Interviewer: What is the target?

Designer: A lipoprotein, possibly just one domain of it. The site is a mostly helical surface with neighbouring loops, and the binder is an 80-residue minibinder.

Interviewer: The target sequence is: MQLSLNPWVTSPAESIEEDTTDVHVPPAAVISTPLKGMVEPDTADRLASRTITGTAALWVVGSHGGAGESRTADLFNGARPTGHCWPVLQNGSKPRVLLVCRADMRGLTTAQSALTQWASGAAPAVELLGLAVLADAPGKTPKTLRDFTAIVGGGAPRLWTLPWVEAWRHGDSTTTPTAREYQRFITDVTALVTETNPSTNH

The starting binder is: DLLELFLRFQVSEMRKYGGTPEAVREMARRAYENLKAVGVPLVEEDYEALLEILLLAARGSPDEEIERAAEKLLRRVRRR

Here is the predicted structure of the unmutated complex.
Amino acid sequence: MQLSLNPWVTSPAESIEEDTTDVHVPPAAVISTPLKGMVEPDTADRLASRTITGTAALWVVGSHGGAGESRTADLFNGARPTGHCWPVLQNGSKPRVLLVCRADMRGLTTAQSALTQWASGAAPAVELLGLAVLADAPGKTPKTLRDFTAIVGGGAPRLWTLPWVEAWRHGDSTTTPTAREYQRFITDVTALVTETNPSTNH
Amino acid sequence: DLLELFLRFQVSEMRKYGGTPEAVREMARRAYENLKAVGVPLVEEDYEALLEILLLAARGSPDEEIERAAEKLLRRVRRR
């Protein structure tokens, strides 16, 4: 605890040692060896954009790797995952997007970053429908994570908090979750997607 | 401390992305309402303080100025 980190200032991030790392061009001020491998690279602090060919009624964007965007896309006809990037459609139309993350600190902070990026205008033009937060483990999400989910989700147009699906842990991808939260989520998103029926864009 | 956790990450993101004053006001309004909803004891005057912190961050104000504003709000709220 040599350096008292000021949460608003990155002064100790000044490269005490850029020496031993997989070092190369100094990416971020990183505390040295004991934290190697535990510190996320600076390059992951903003969600990238990717030009995408093809069509979808809904694009599901994970705020981080392993967010569950593919499994979530499987709940909706015509939905496709993007591999945790903002989609930029080659035809220039504005994609409809659902952002997803896991209900843990990494998931919630990456979602917060993506939502701030979107709200500030630094993301490509998308129609963001909201944020879905998927349980990271069986059982009740701890109160601190539930509270932080509500705070982060306030930066999204809508928020869905979705419980653990045990069948999915066992590889059963054919079962649609019956939990009330999932049924409401599916109903809500389906209605949003059909309100702007793609056929009206001819 | 939920308020401190929120401010740490939100200030960092605001400095990175910036934003128009209108976008920042909407972010501050949503944050204020949601922090209250989860039990942070915010009162009406705290909204203006929260907004000022986020505006300072979005403008790229000196870290010391942002920190001072944030510490003032945190101290006030923690007394409740």
């Amino acid at each position: 605890m040599q350096l008292s980190l000021n949460p608003w200032v990155t002064s100790p991030a000044e490269s005490i040692e850029e020496d031993t790392t997989d070092v190369h061009v100094p990416p971020a001020a990183v505390i040295s060896t004991p934290l190697k491998g535990m510190v996320e690279p600076d390059t992951a602090d903003r969600l990238a954009s990717r030009t995408i060919t093809g069509t979808a009624a809904l694009w599901v964007v994970g705020s981080h790797g392993g967010a569950g965007e593919s499994r979530t896309a499987d709940l909706f006809n015509g939905a496709r995952p993007t591999g945790h990037c903002w989609p930029v459609l080659q035809n220039g139309s504005k994609p409809r997007v659902l952002l997803v993350c896991r209900a843990d600190m990494r998931g919630l902070t990456t979602a917060q970053s993506a939502l701030t990026q979107w709200a500030s205008g630094a993301a490509p033009a998308v129609e963001l429908l909201g944020l879905a937060v998927l349980a990271d483990a069986p059982g009740k999400t701890p109160k601190t994570l539930r509270d932080f989910t509500a705070i982060v989700g306030g930066g999204a147009p809508r928020l869905w908090t979705l419980p653990w699906v045990e069948a999915w842990r066992h590889g059963d991808s054919t079962t649609t979750p019956t939990a009330r939260e999932y049924q409401r989520f599916i109903t809500d998103v389906t209605a949003l997607v059909t309100e702007t029926n793609p056929s009206t864009n001819h | 401390d939920l308020l401190e956790l929120f401010l740490r990450f939100q200030v960092s993101e605001m400095r990175k992305y910036g934003g128009t004053p209108e976008a920042v006001r909407e972010m501050a309004r949503r944050a204020y309402e949601n922090l209250k909803a989860v039990g942070v004891p915010l009162v009406e005057e705290d909204y203006e303080a929260l907004l000022e912190i986020l505006l300072l961050a979005a403008r790229g104000s000196p870290d010391e100025e942002i920190e001072r504003a944030a510490e003032k709000l945190l101290r006030r709220v923690r007394r409740r």

How do they meet?

Designer: The binder's L2, F6, L35 and V38 gather around target I151, while its Q10, E13 and Y17 line the target helix bearing Q112, S113 and T116. Every structure and binding change here is computed, reflecting how a model rates each variant's interface, and none is measured.

Interviewer: Each round modifies the incumbent, the best binder so far. What about L to Q at position 7 with E to Y at 13?

Designer: The predicted effect is negative. Binder L7 has no stable contact, but E13 hydrogen-bonds to target S113 and rests against T116. The variant has no reliable placement, perhaps because a bulky ring displaces that acid, though the replacements aren't separated.

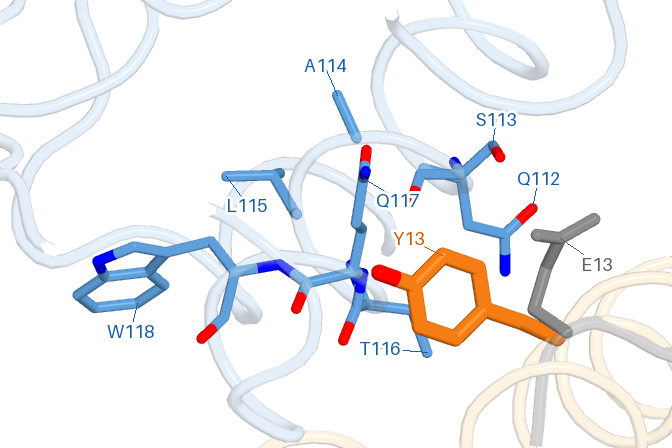
E to Y at 13, overlaid on the earlier pose near target S113 and T116, with the old side chain gray, the new orange and target residues blue. Each close-up shows one of several predicted models, with close polar atoms joined by dashes; the text counts only contacts that most of the models share.

Interviewer: And M to F at position 27?

Designer: The modelled interaction gets weaker. In the binder's second helix, M27 lies against target A119 and S120. Phenylalanine leaves the docking uncertain, suggesting this spot suits a flexible chain better than a rigid ring.

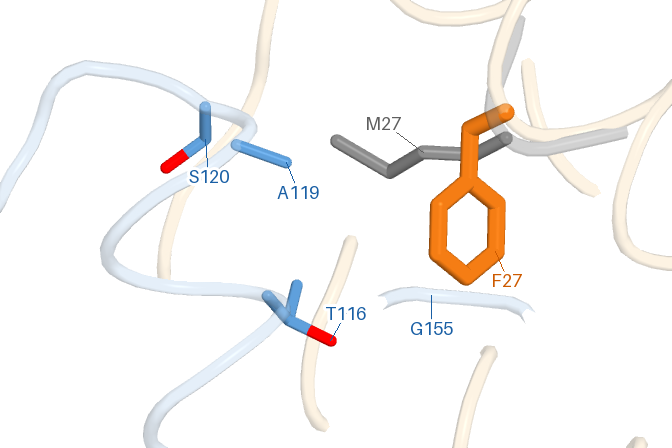
M to F at 27, overlaid on the earlier pose beside target A119 and S120.

Interviewer: How does K to R at position 16 fare?

Designer: Its predicted effect is negative. Binder K16 only grazes target R46 and S113, and arginine yields no dependable pose. Since the charge is unchanged and the contact faint, the cause is unclear.

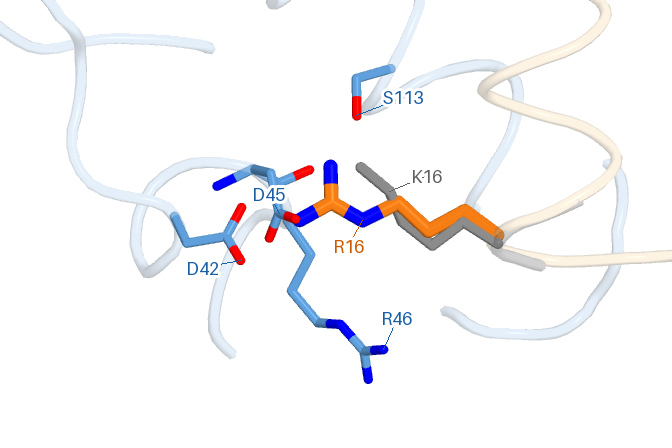
K to R at 16, overlaid on the earlier pose near target D42, R46 and S113.

Interviewer: Take A to M at position 23, N to F at 34 and L to S at 35.

Designer: Together they weaken the modelled interaction. Binder A23 brushes target A119, N34 skims the area around G154, and L35 leans on I151. No clear arrangement survives. Serine may leave I151 poorly covered, but either larger replacement could also crowd the surface.

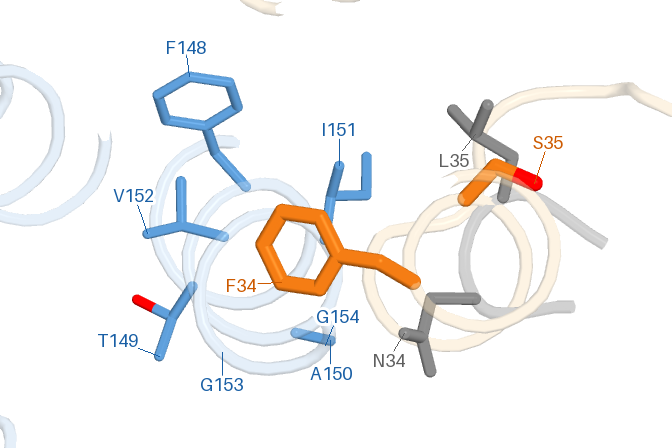
N to F at 34 and L to S at 35, overlaid on the earlier pose around target I151 and G154.

Interviewer: What of R to L at position 8, G to S at 18 and E to M at 67?

Designer: The predicted effect is negative, and the binder's placement becomes doubtful. Its R8 and E67 have no lasting contacts, and G18 hardly reaches target S120, so contacts explain little. The binder's loop might need glycine's flexibility.

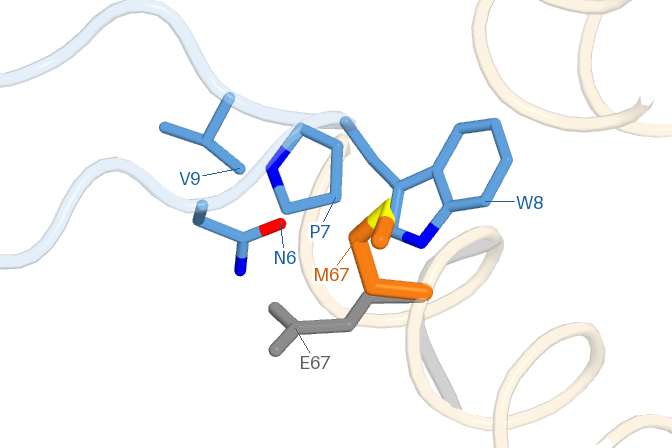
E to M at 67, overlaid on the earlier pose near target P7 and W8.

Interviewer: Suppose V to I at position 11, E to N at 13 and A to L at 23.

Designer: The modelled interaction weakens. Binder V11 and A23 contribute little contact, whereas E13 bonds to target S113. The model cannot settle on a pose. Losing the acid is a plausible cause, though not an isolated one.

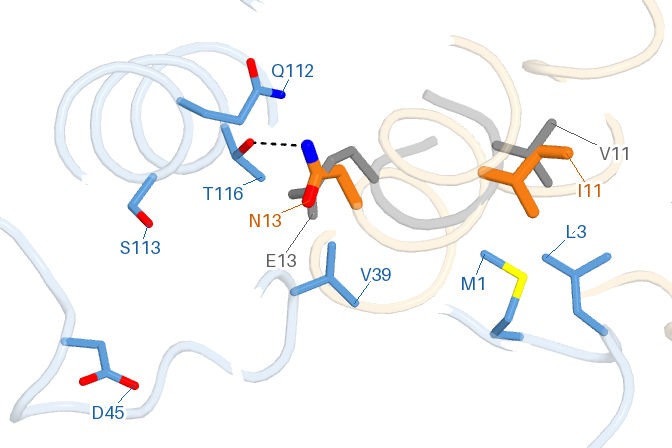
E to N at 13 and V to I at 11, with target V39, S113 and T116.

Interviewer: And E to D at position 13 with L to F at 35?

Designer: The predicted effect is positive, making this the incumbent. Binder D13 keeps the contacts with target S113 and T116, and F35 still covers I151. The pose shifts, bringing binder L2 against target F148, F6 against Q112 and K16 against D42. A shorter acid and a broader hydrophobe may seat the helices better, but they share the credit.

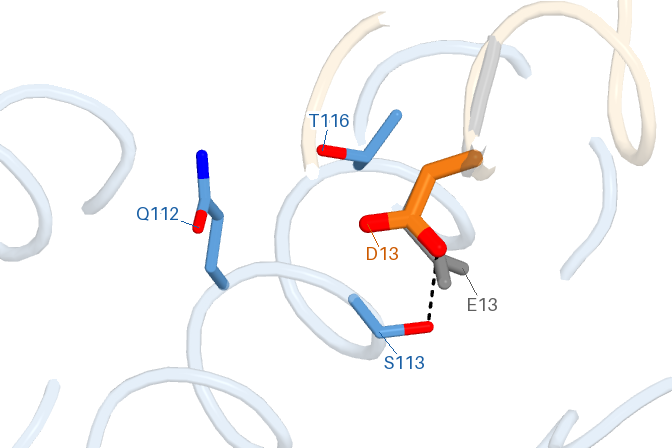
E to D at 13 near target Q112, S113 and T116, with the old binder overlaid on the new pose.

Interviewer: What does D to T at position 13 do?

Designer: The modelled interaction gets much weaker. Binder D13 hydrogen-bonds to target S113, while threonine gives no trustworthy pose. It is neutral and branches close to the backbone, so it probably cannot reproduce the carboxylate's bonding.

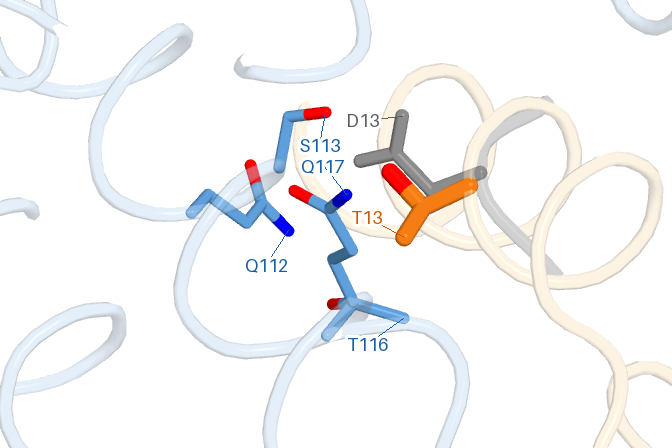
D to T at 13, overlaid on the earlier pose beside target S113 and T116.

Interviewer: Consider L to F at position 7 and I to A at 66.

Designer: The predicted effect is strongly negative. In the incumbent, binder L7 touches target M38 and I66 touches V39, both in a loop. The variant's docking is unresolved. The ring may crowd that loop, or alanine may leave a gap.

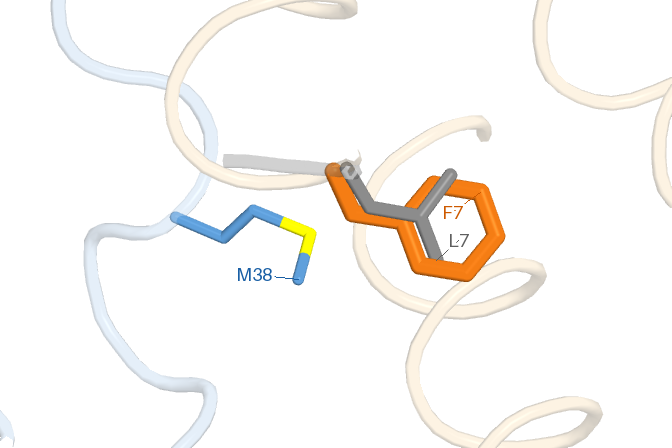
L to F at 7, overlaid on the earlier pose beside target M38.

Interviewer: How about Y to H at position 17 with E to V at 71?

Designer: That pair greatly weakens the modelled interaction. Binder Y17 lies against target R46, T116, Q117 and A122 and hydrogen-bonds to S113, while E71 meets target I31. No convincing pose remains. Smaller, more polar histidine may fill tyrosine's place poorly, although valine could contribute.

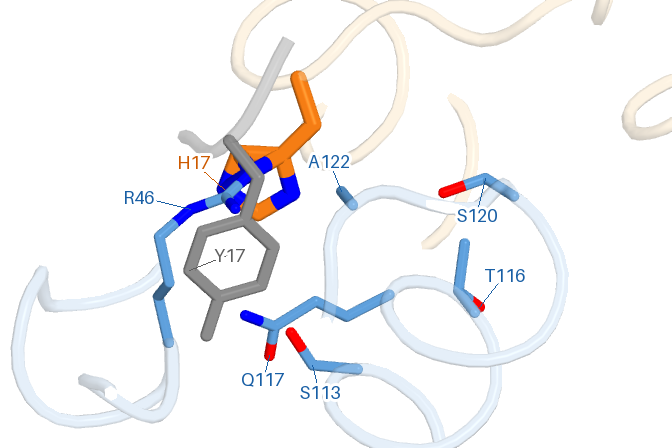
Y to H at 17 among target R46, T116, Q117 and A122.

Interviewer: And L to K at position 2 with E to P at 4?

Designer: A large negative effect is predicted. Binder L2 nestles against target D147, F148 and I151, and E4 touches target L35. The variant finds no definite position. Lysine brings charge to a largely greasy patch and proline can distort a helix, so either could be responsible.

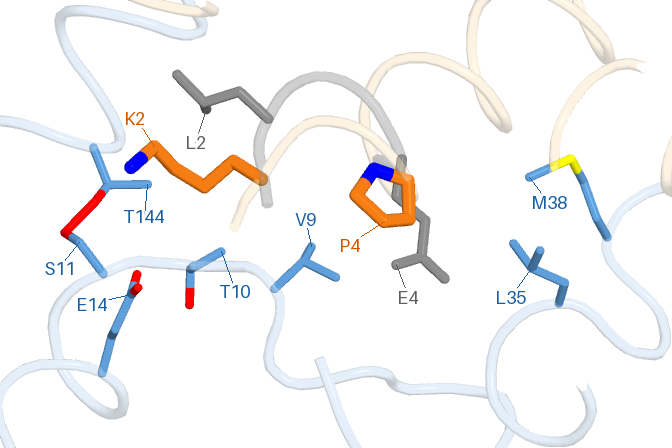
L to K at 2 and E to P at 4, overlaid on the earlier pose near target L35, M38 and T144.

Interviewer: What happens with R to F at position 8?

Designer: The modelled interaction gets stronger, and this becomes the incumbent. Binder R8 rests on target M38, whereas F8 meets target L35 in a shifted pose. That hydrophobic pairing may outweigh the loss of binder K16's salt bridge to target D42.

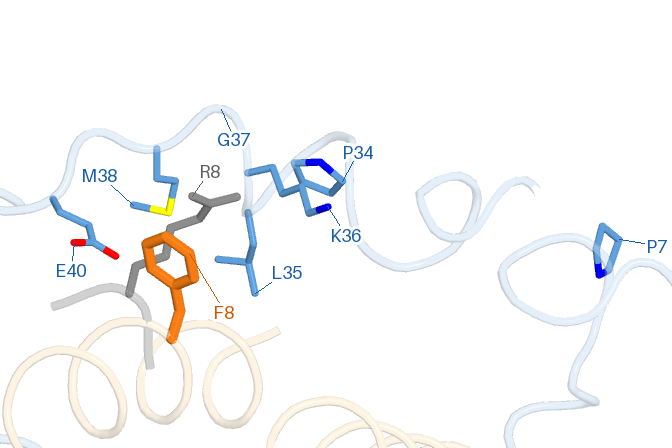
R to F at 8 beside target L35 and M38.

Interviewer: And D to Q at position 13?

Designer: The predicted effect is sharply negative. Binder D13 now forms a salt bridge with target R46 besides bonding to S113. Glutamine, which leaves the pose undetermined, can hydrogen-bond but lacks the charge. Every neutral residue tried here appears in a losing variant, suggesting the acid matters.

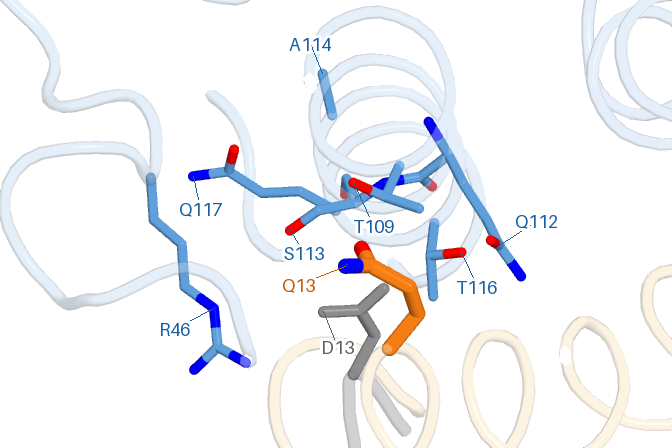
D to Q at 13, overlaid on the earlier pose near target R46 and S113.

Interviewer: Take F to R at position 8, Y to F at 17 and E to I at 26.

Designer: The modelled interaction becomes much stronger, and all three enter the incumbent. The pose shifts, and binder R8 leaves target L35 for M38 and a hydrogen bond to P34's backbone. Binder F17 gives up tyrosine's bond to target S113, keeps T116, Q117 and A122, and adds R46. Position 26 has no persistent contact either way. The ring seems more important than the hydroxyl, but no replacement is isolated.

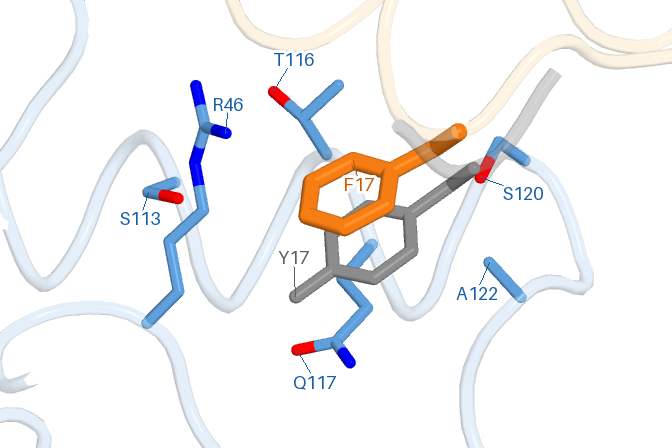
Y to F at 17 among target R46, T116, Q117 and A122.

Interviewer: What about L to I at position 5, V to A at 11 and K to M at 16?

Designer: The predicted effect is heavily negative. Binder L5 sits against target M105 and F148, V11 against M38, and K16 against R46. The variant adopts a different pose in which none of these positions holds a contact. Reshaping several supports on one helix may unseat it.

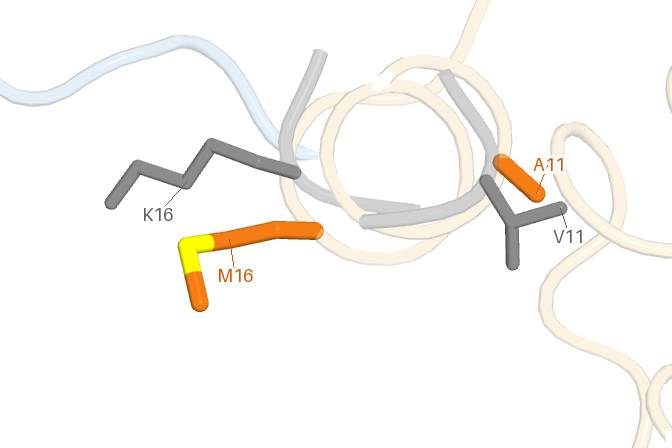
K to M at 16 and V to A at 11, with the old binder overlaid on the new pose and no target residue close enough to draw.

Interviewer: Which design comes out best?

Designer: The one from round 14, with a confident modelled interface and a much stronger predicted interaction than the start. It carries D13, F17, I26 and F35, with R8 restored.

Its sequence is: DLLELFLRFQVSDMRKFGGTPEAVRIMARRAYENFKAVGVPLVEEDYEALLEILLLAARGSPDEEIERAAEKLLRRVRRR

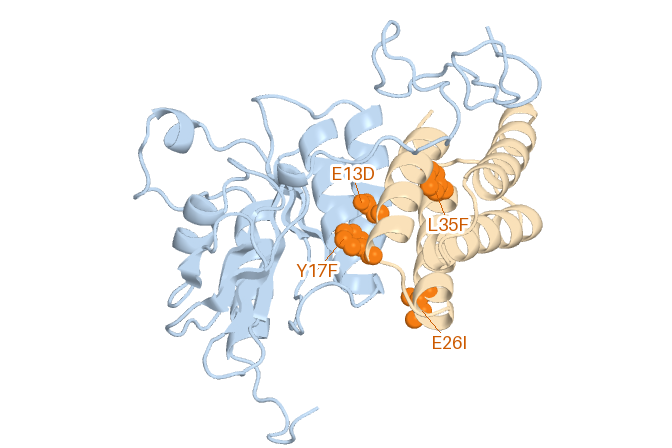
The final complex, with the target pale blue, the binder pale orange and side chains differing from the start as orange spheres.

Interviewer: So what does this target want from a binder?

Designer: The predictions favor hydrophobic side chains at binder positions 2, 5, 6, 35 and 38, covering target M105, F148 and I151. They favor an acid at 13 facing target R46 and S113, with binder Q10 bonding to Q112 and T116. A six-membered aromatic ring suits 17, near target Q117 and A122, and flexible methionine suits 27. Position 8 can meet the target's loop with arginine or phenylalanine.

They disfavor neutral residues at 13, phenylalanine at 27 and arginine at 16. Less certainly, since these come in groups, they argue against polar replacements at 2, 17 and 35, proline at 4, and trimming the hydrophobes at 11 and 66.